# Nanobody variants against ferredoxin:thioredoxin reductase

The nanobody covers a helical stretch of ferredoxin:thioredoxin reductase from Alkalispirochaeta, an adjoining cysteine-bearing loop and part of a loop near the C-terminus. Every structure and outcome described here is computed, not measured.

Target sequence: MKKRSLEETRRFIEQAARHYGWVPVQDQEFHDQIARGLTENVNRYGYYLCPCRDGEGLRQEDRDIICPCRYAAPDIDDHGQCFCGLFLSPGKAREGSPVSQIPERRPQNY

Starting nanobody: EVQLVESGGGVVQPGGSLRLSCVASRIDLSIFRTAWYRQTPGNQRDWLATINIRGFTNYADSVKGRFTVSRDNAKNTVYLQMNSLRPEDTALYYCRDSSRPYWGQGTLVTVSS

Predicted starting complex, target first:
Amino acid sequence: MKKRSLEETRRFIEQAARHYGWVPVQDQEFHDQIARGLTENVNRYGYYLCPCRDGEGLRQEDRDIICPCRYAAPDIDDHGQCFCGLFLSPGKAREGSPVSQIPERRPQNY
Amino acid sequence: EVQLVESGGGVVQPGGSLRLSCVASRIDLSIFRTAWYRQTPGNQRDWLATINIRGFTNYADSVKGRFTVSRDNAKNTVYLQMNSLRPEDTALYYCRDSSRPYWGQGTLVTVSS
């Protein structure tokens, strides 16, 4: 598989945010940390596995936590941000408030 | 090859303290989630504590208030400070980062009088 660059990951983040009506986190250092984690994961596994959660390294087992994860939309609706803090609601982005810790929506044992 | 090495285990009396270390090579712990687990013979690994990319921490109820996870990015190391240890904390302790589904050998903690 051709190695994906950090810039390709940044474009992926922008395209995903645009598609869902979300805004990428504006803290550039944090955005870069998540983007680097996503880049390492796509090059290792072939998909953008969430760097903030423990995956199995198998696409079928990891489907719910491939970025944007299954939980992003309800978390953004409830808290203005997804669990990792990469994607924000437009309202939270306009406020400029920093990302915070939110409860984990993913079931622990599956 | 990515490798996480757990250390700092040992024998300690009830009420004692230990600090475990998780040292990584060939991976930057600051761009992944790191978590601590423990395992007793015949049981699944139990999650204990997590430190995420932003440095936010979470704890299992069984260790909240007694265990503290921290990260030193300059040393590429995650720590688990264990205070007020109890005999039921006796286990093999593992760290895991979110980039890999692999386990190291762990470090043994024995709490006994």
């Amino acid at each position: 598989m051709k190695k994906r660059s950090l810039e390709e990951t940044r474009r992926f983040i922008e395209q995903a945010a645009r598609h869902y009506g979300w805004v990428p986190v504006q803290d550039q250092e944090f955005h870069d940390q998540i983007a680097r984690g996503l880049t390492e994961n796509v090059n290792r596994y072939g998909y953008y596995l969430c760097p903030c959660r423990d995956g199995e390294g198998l696409r079928q087992e990891d489907r719910d936590i491939i970025c944007p994860c299954r939980y992003a939309a309800p978390d953004i609706d409830d808290h203005g941000q997804c669990f990792c803090g990469l994607f924000l609601s437009p309202g939270k982005a306009r406020e400029g408030s920093p990302v915070s810790q939110i409860p984990e929506r993913r079931p622990q044992n599956y | 090859e990515v490798q996480l090495v757990e250390s700092g285990g040992g024998v300690v009396q009830p009420g004692g303290s230990l600090r475990l270390s998780c040292v990584a090579s060939r991976i930057d712990l600051s761009i992944f989630r790191t978590a601590w687990y423990r395992q007793t013979p015949g049981n699944q690994r139990d999650w204990l504590a997590t430190i995420n990319i932003r440095g936010f921490t979470n704890y299992a109820d069984s260790v909240k208030g007694r265990f503290t996870v921290s990260r030193d990015n300059a040393k590429n190391t995650v720590y688990l400070q264990m205070n007020s240890l109890r005999p039921e904390d006796t286990a093999l302790y593992y760290c895991r980062d979110s980039s890999r589904p692999y386990w190291g050998q762990g470090t043994l903690v024995t709490v006994s009088s």

Residues are numbered sequentially along each chain, without an antibody numbering scheme. Each variant is compared with the template, the best design so far. Mutated residues are always the binder's.

## The helical face and neighbouring loops

Arginine in place of Ile31, in CDR1, is predicted to be highly damaging. The isoleucine lies against the target's helix at Gln33, Arg36, Gly37 and Glu40, whereas the variant has no reliable pose. A long, charged side chain probably fits poorly where a compact hydrocarbon covers the helix.

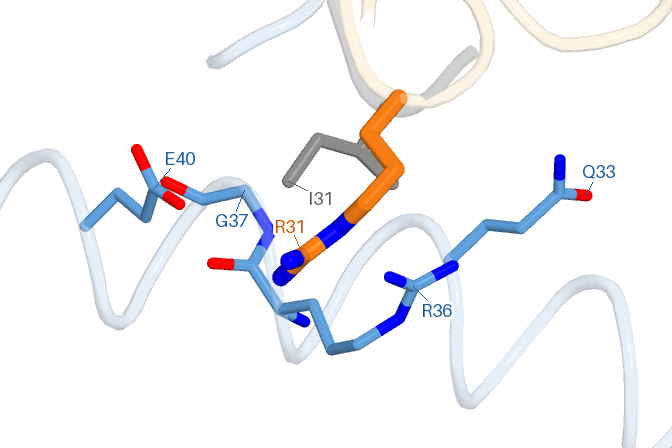
Arginine in place of Ile31, overlaid on the template's pose near target Gln33, Arg36, Gly37 and Glu40, with the old side chain gray, the new one orange and the target's residues blue. Dashes in these pictures mark polar contacts in a single prediction; a bond that most other predictions lack is treated as absent in the text.

With leucine in place of Arg96, in CDR3, the design ranks worse. The arginine rests on target Asp54 and hydrogen-bonds to the backbone of Gly55. Leucine offers neither that bond nor a positive charge for this acidic loop, which may explain its uncertain placement.

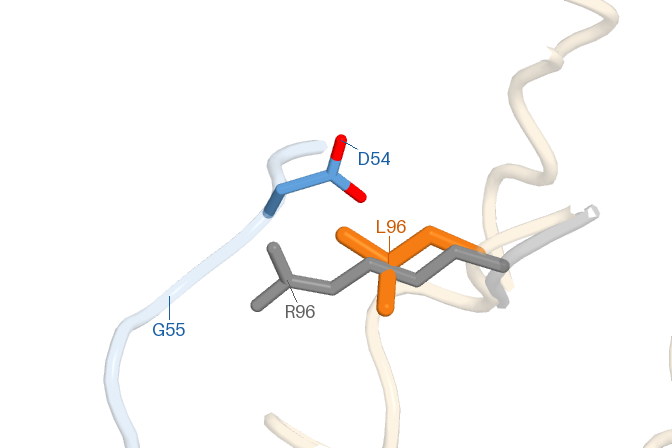
Leucine in place of Arg96, with target Asp54 and Gly55.

Serine in place of Phe56, in CDR2, also ranks worse. The ring covers target Ser100 and Gln101 in the C-terminal loop. Serine is presumably too small to replace that surface, and no dependable pose emerges.

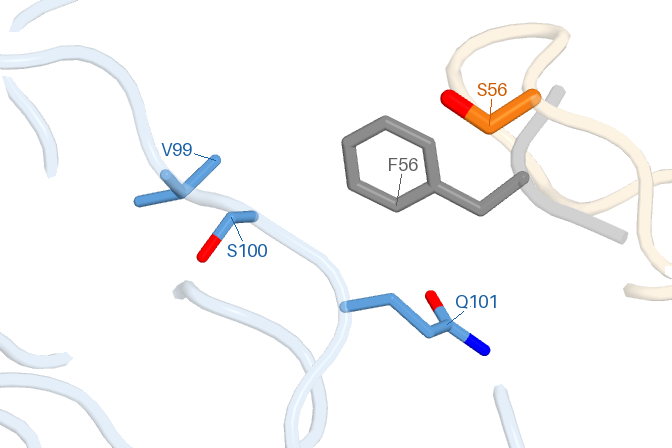
Serine in place of Phe56, with target Val99, Ser100 and Gln101.

The modelled interface deteriorates with threonine in place of Phe32, in CDR1. Phenylalanine bridges the target's helix, at Gly37 and Glu40, and its cysteine loop, at Pro51. The variant's position is unresolved, perhaps because threonine cannot span that gap.

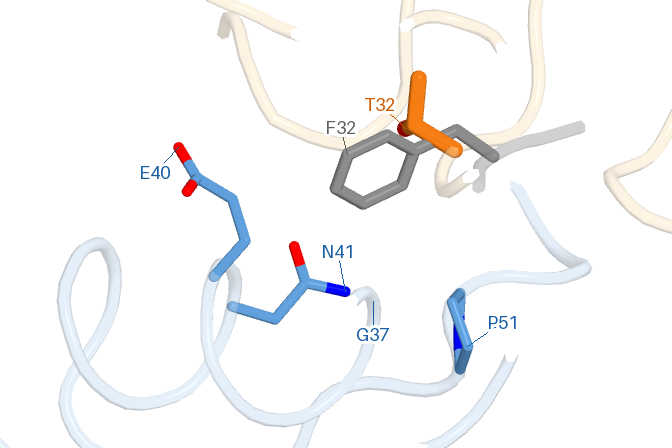
Threonine in place of Phe32, with target Gly37, Glu40, Asn41 and Pro51.

Aspartate in place of Ile31 ranks far worse and cannot be placed with confidence. It trades nonpolar packing for a negative charge near target Glu40, a likely cost that nearby Arg36 apparently does not offset.

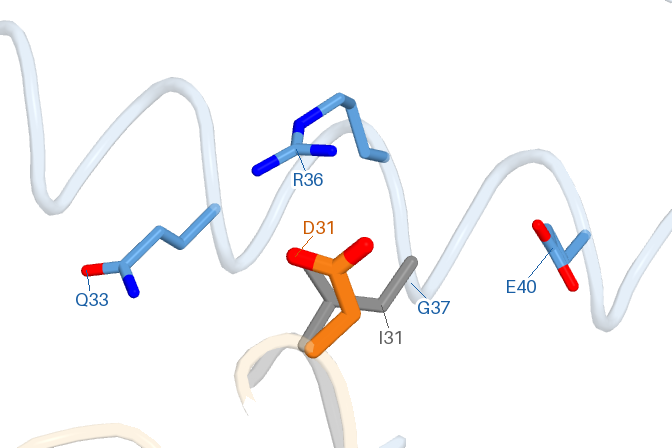
Aspartate in place of Ile31, overlaid on the template's pose near target Gln33, Arg36, Gly37 and Glu40.

Threonine in place of Ile31 is predicted to be severely damaging too, again leaving no credible pose. It keeps isoleucine's branching but is smaller and polar. Since it is uncharged, the common problem at this position seems to be the loss of a well-fitted hydrophobic group against the helix.

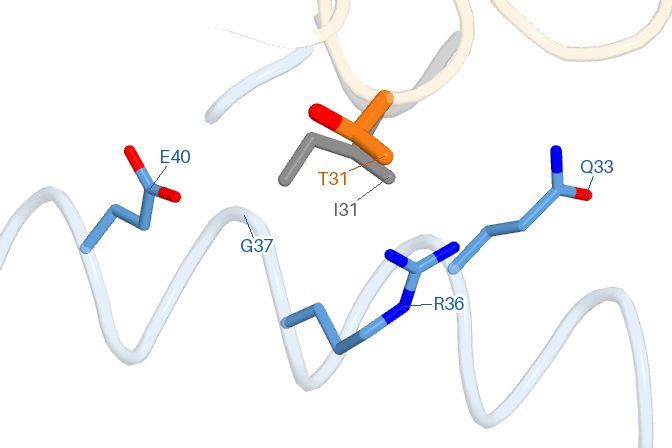
Threonine in place of Ile31, overlaid on the template's pose near target Gln33, Arg36, Gly37 and Glu40.

Tyrosine in place of Phe32 is predicted to be tolerated, ranking about level with the template. The ring keeps its contacts with target Gly37, Glu40 and Pro51 and adds hydrogen bonds to Glu40, Asn41 and Arg44, while binder Phe56 picks up target Val99. The new bonds may merely repay the cost of taking polar groups out of water. Phe32 stays.

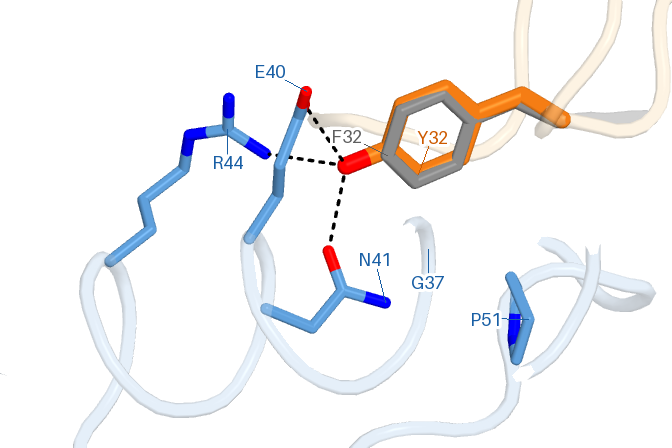
Tyrosine in place of Phe32, with target Gly37, Glu40, Asn41, Arg44 and Pro51.

Valine in place of Asn58, in CDR2, leaves the ranking essentially unchanged. A hydrogen bond to target Gln101 gives way to packing on the same residue. Binder Asn52 now bonds to Gln101, possibly compensating, and the backbone of binder Ser99 bonds to target Arg44. The template keeps Asn58.

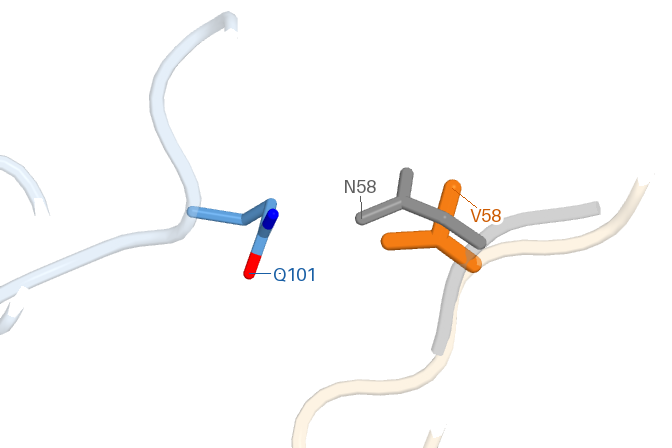
Valine in place of Asn58, with target Gln101.

## Between the helix and the cysteine loop

With valine in place of Ile53, in CDR2, the modelled interface deteriorates. Isoleucine nestles among target Phe30, Gln33, Ile34, Pro51 and Cys52, a largely nonpolar site. Valine is one carbon smaller and may fill it less well in this template, though its pose is too uncertain to tell.

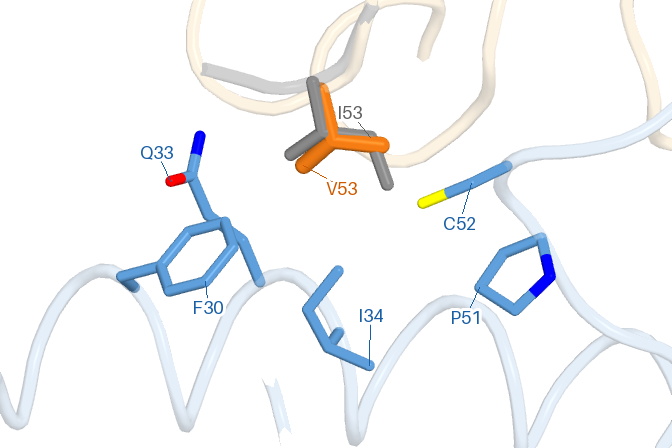
Valine in place of Ile53, with target Phe30, Gln33, Ile34, Pro51 and Cys52.

Tyrosine in place of Arg96 ranks worse, with no convincing pose. Tyrosine can donate a hydrogen bond, but like leucine it is neutral. Both results suggest that target Asp54 and Gly55 are better served by arginine's charge and flexible reach.

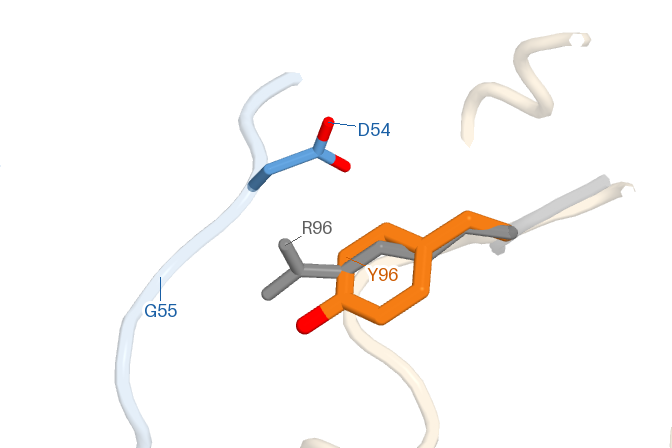
Tyrosine in place of Arg96, with target Asp54 and Gly55.

Tryptophan in place of Arg54, in CDR2, is predicted to be very damaging. The arginine forms a salt bridge with target Asp27 and leans on Phe30 and Val99. The variant finds no settled position, plausibly because a broad, rigid ring system crowds this site.

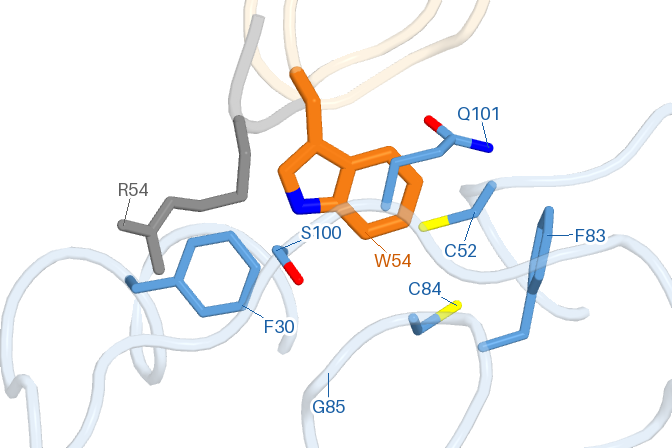
Tryptophan in place of Arg54, with target Phe30, Cys52, Phe83, Cys84, Gly85, Ser100 and Gln101.

The design ranks worse with tryptophan in place of Phe32, and its placement becomes unreliable. With threonine also worse and tyrosine level, the space between target Gly37, Glu40 and Pro51 appears sized for a single aromatic ring.

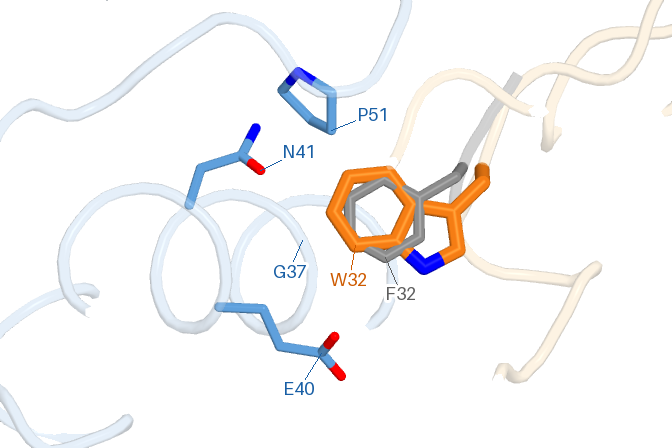
Tryptophan in place of Phe32, with target Gly37, Glu40, Asn41 and Pro51.

## CDR3 and CDR2 along the target's surface

Tyrosine in place of Arg100, in CDR3, is predicted to be advantageous. The arginine presses against target Arg44, bringing like charges together, while the tyrosine only grazes Tyr45. Binder Ser98 gains a backbone-to-backbone hydrogen bond with target Gly55, and binder Ser99 bonds to target Asn41. Relief of repulsion seems a likelier cause than anything the ring adds. This variant becomes the template.

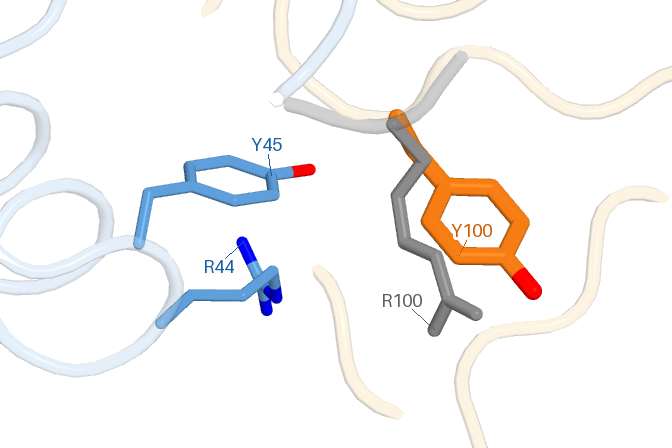
Tyrosine in place of Arg100, with target Arg44 and Tyr45.

The modelled interface improves with alanine in place of Arg54. In the current template the arginine no longer pairs with target Asp27 and simply rests on Phe30, as alanine does too. Neighbouring binder Ile53 regains contact with target Ile34 and Cys52. Taken with the tryptophan result, this suggests that less bulk lets CDR2 sit closer. Ala54 is carried forward.

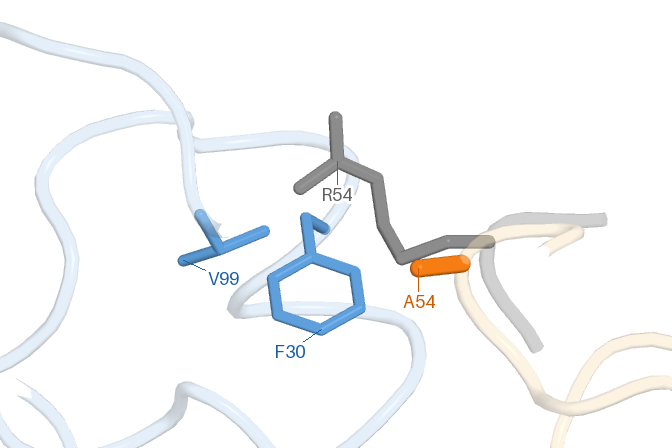
Alanine in place of Arg54, with target Phe30 and Val99.

Glycine in place of Ser99, in CDR3, ranks worse. The backbone keeps its hydrogen bond to target Tyr45 and adds one to Arg44, but the bond to Asn41 disappears. Binder Arg96 also loses its packing on target Asp54, and binder Ser98 its bond to Gly55. Removing the hydroxyl and adding flexibility may loosen the whole loop, so Ser99 stays.

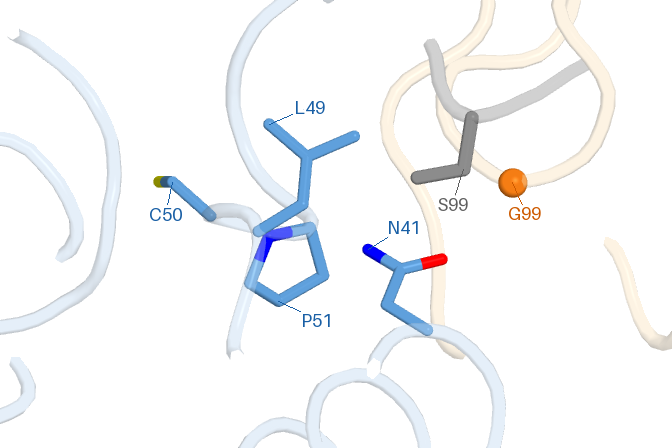
Glycine in place of Ser99, with target Asn41, Leu49, Cys50 and Pro51.

Glutamine in place of Asn52, in CDR2, ranks better. The asparagine hardly reaches target Gln101, whereas glutamine hydrogen-bonds to the backbone of target Cys52. The extra methylene probably brings the amide within range. Gln52 joins Tyr100 and Ala54 in the template.

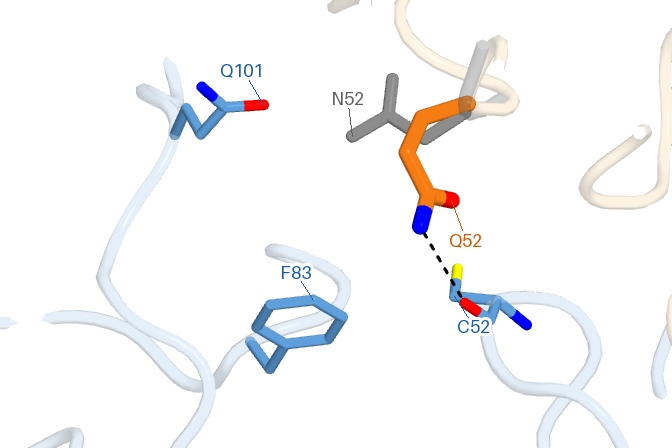
Glutamine in place of Asn52, with target Cys52, Phe83 and Gln101.

## Positions facing the helix

Aspartate in place of Ile31, now on the updated template, is predicted to be highly damaging. No trustworthy pose replaces isoleucine's packing on target Gln33, Arg36, Gly37 and Glu40. The gains elsewhere apparently cannot make up for this nonpolar contact.

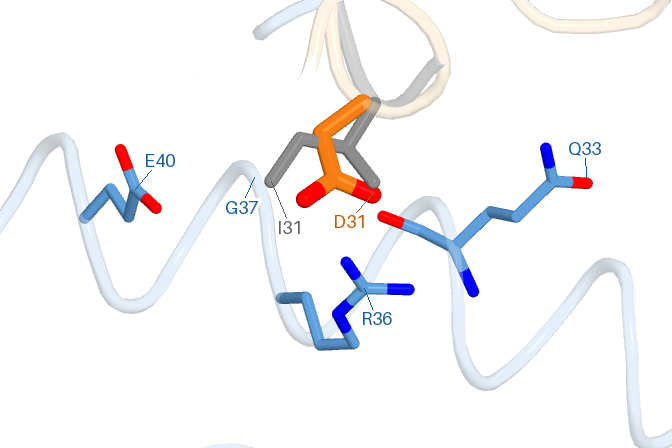
Aspartate in place of Ile31, overlaid on the updated template's pose near target Gln33, Arg36, Gly37 and Glu40.

Valine in place of Ile53 on this template is predicted to be tolerated, with little change in rank. It retains packing on target Gln33, Ile34 and Cys52, loses Phe30 and Pro51, and forms a backbone hydrogen bond to Gln33. Binder Ser99 gains a bond to target Arg44. The intervening mutations may cushion a loss that mattered earlier, though none can be singled out. Ile53 stays.

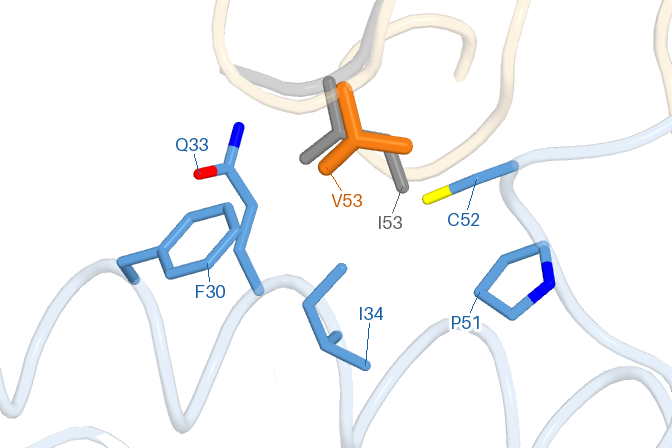
Valine in place of Ile53 on the updated template, with target Phe30, Gln33, Ile34, Pro51 and Cys52.

## The assembled interface

The best design carries Gln52, Ala54 and Tyr100. It ranks far better than the starting nanobody, and its interface is predicted with confidence.

Final nanobody: EVQLVESGGGVVQPGGSLRLSCVASRIDLSIFRTAWYRQTPGNQRDWLATIQIAGFTNYADSVKGRFTVSRDNAKNTVYLQMNSLRPEDTALYYCRDSSYPYWGQGTLVTVSS

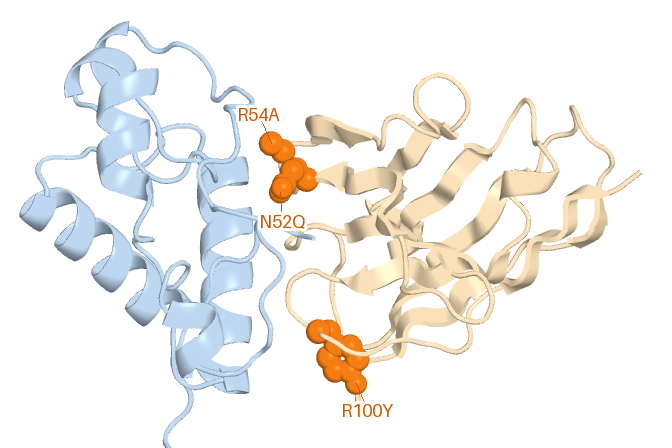
The whole final complex, with the target pale blue, the binder pale orange and side chains that differ from the start as orange spheres.

Against the target's helix and Pro51, the predictions favor a nonpolar core in the binder: isoleucine at 31, phenylalanine or tyrosine at 32, and isoleucine at 53, where valine suffices only in the later template. Binder Phe56 covers the C-terminal loop, while position 58 accepts asparagine or valine.

Along the cysteine loop and its acidic continuation, they favor positive charge and hydrogen bonds. Binder Arg96 bonds to target Gly55 and, in the final model, forms a salt bridge with Glu56. Binder Gln52 reaches the target's Cys52 backbone, and binder Ser99 holds target Asn41. Binder Arg33 and Tyr37 engage target Asp54, and binder Asp28 pairs with target Arg36, although these go untested by mutation.

The predictions also favor a small side chain at binder position 54 and a neutral one at 100, beside target Arg44. They argue against charged or polar residues at 31, tryptophan at 32 or 54, small residues at 32 or 56, neutral replacements for Arg96, and glycine at 99.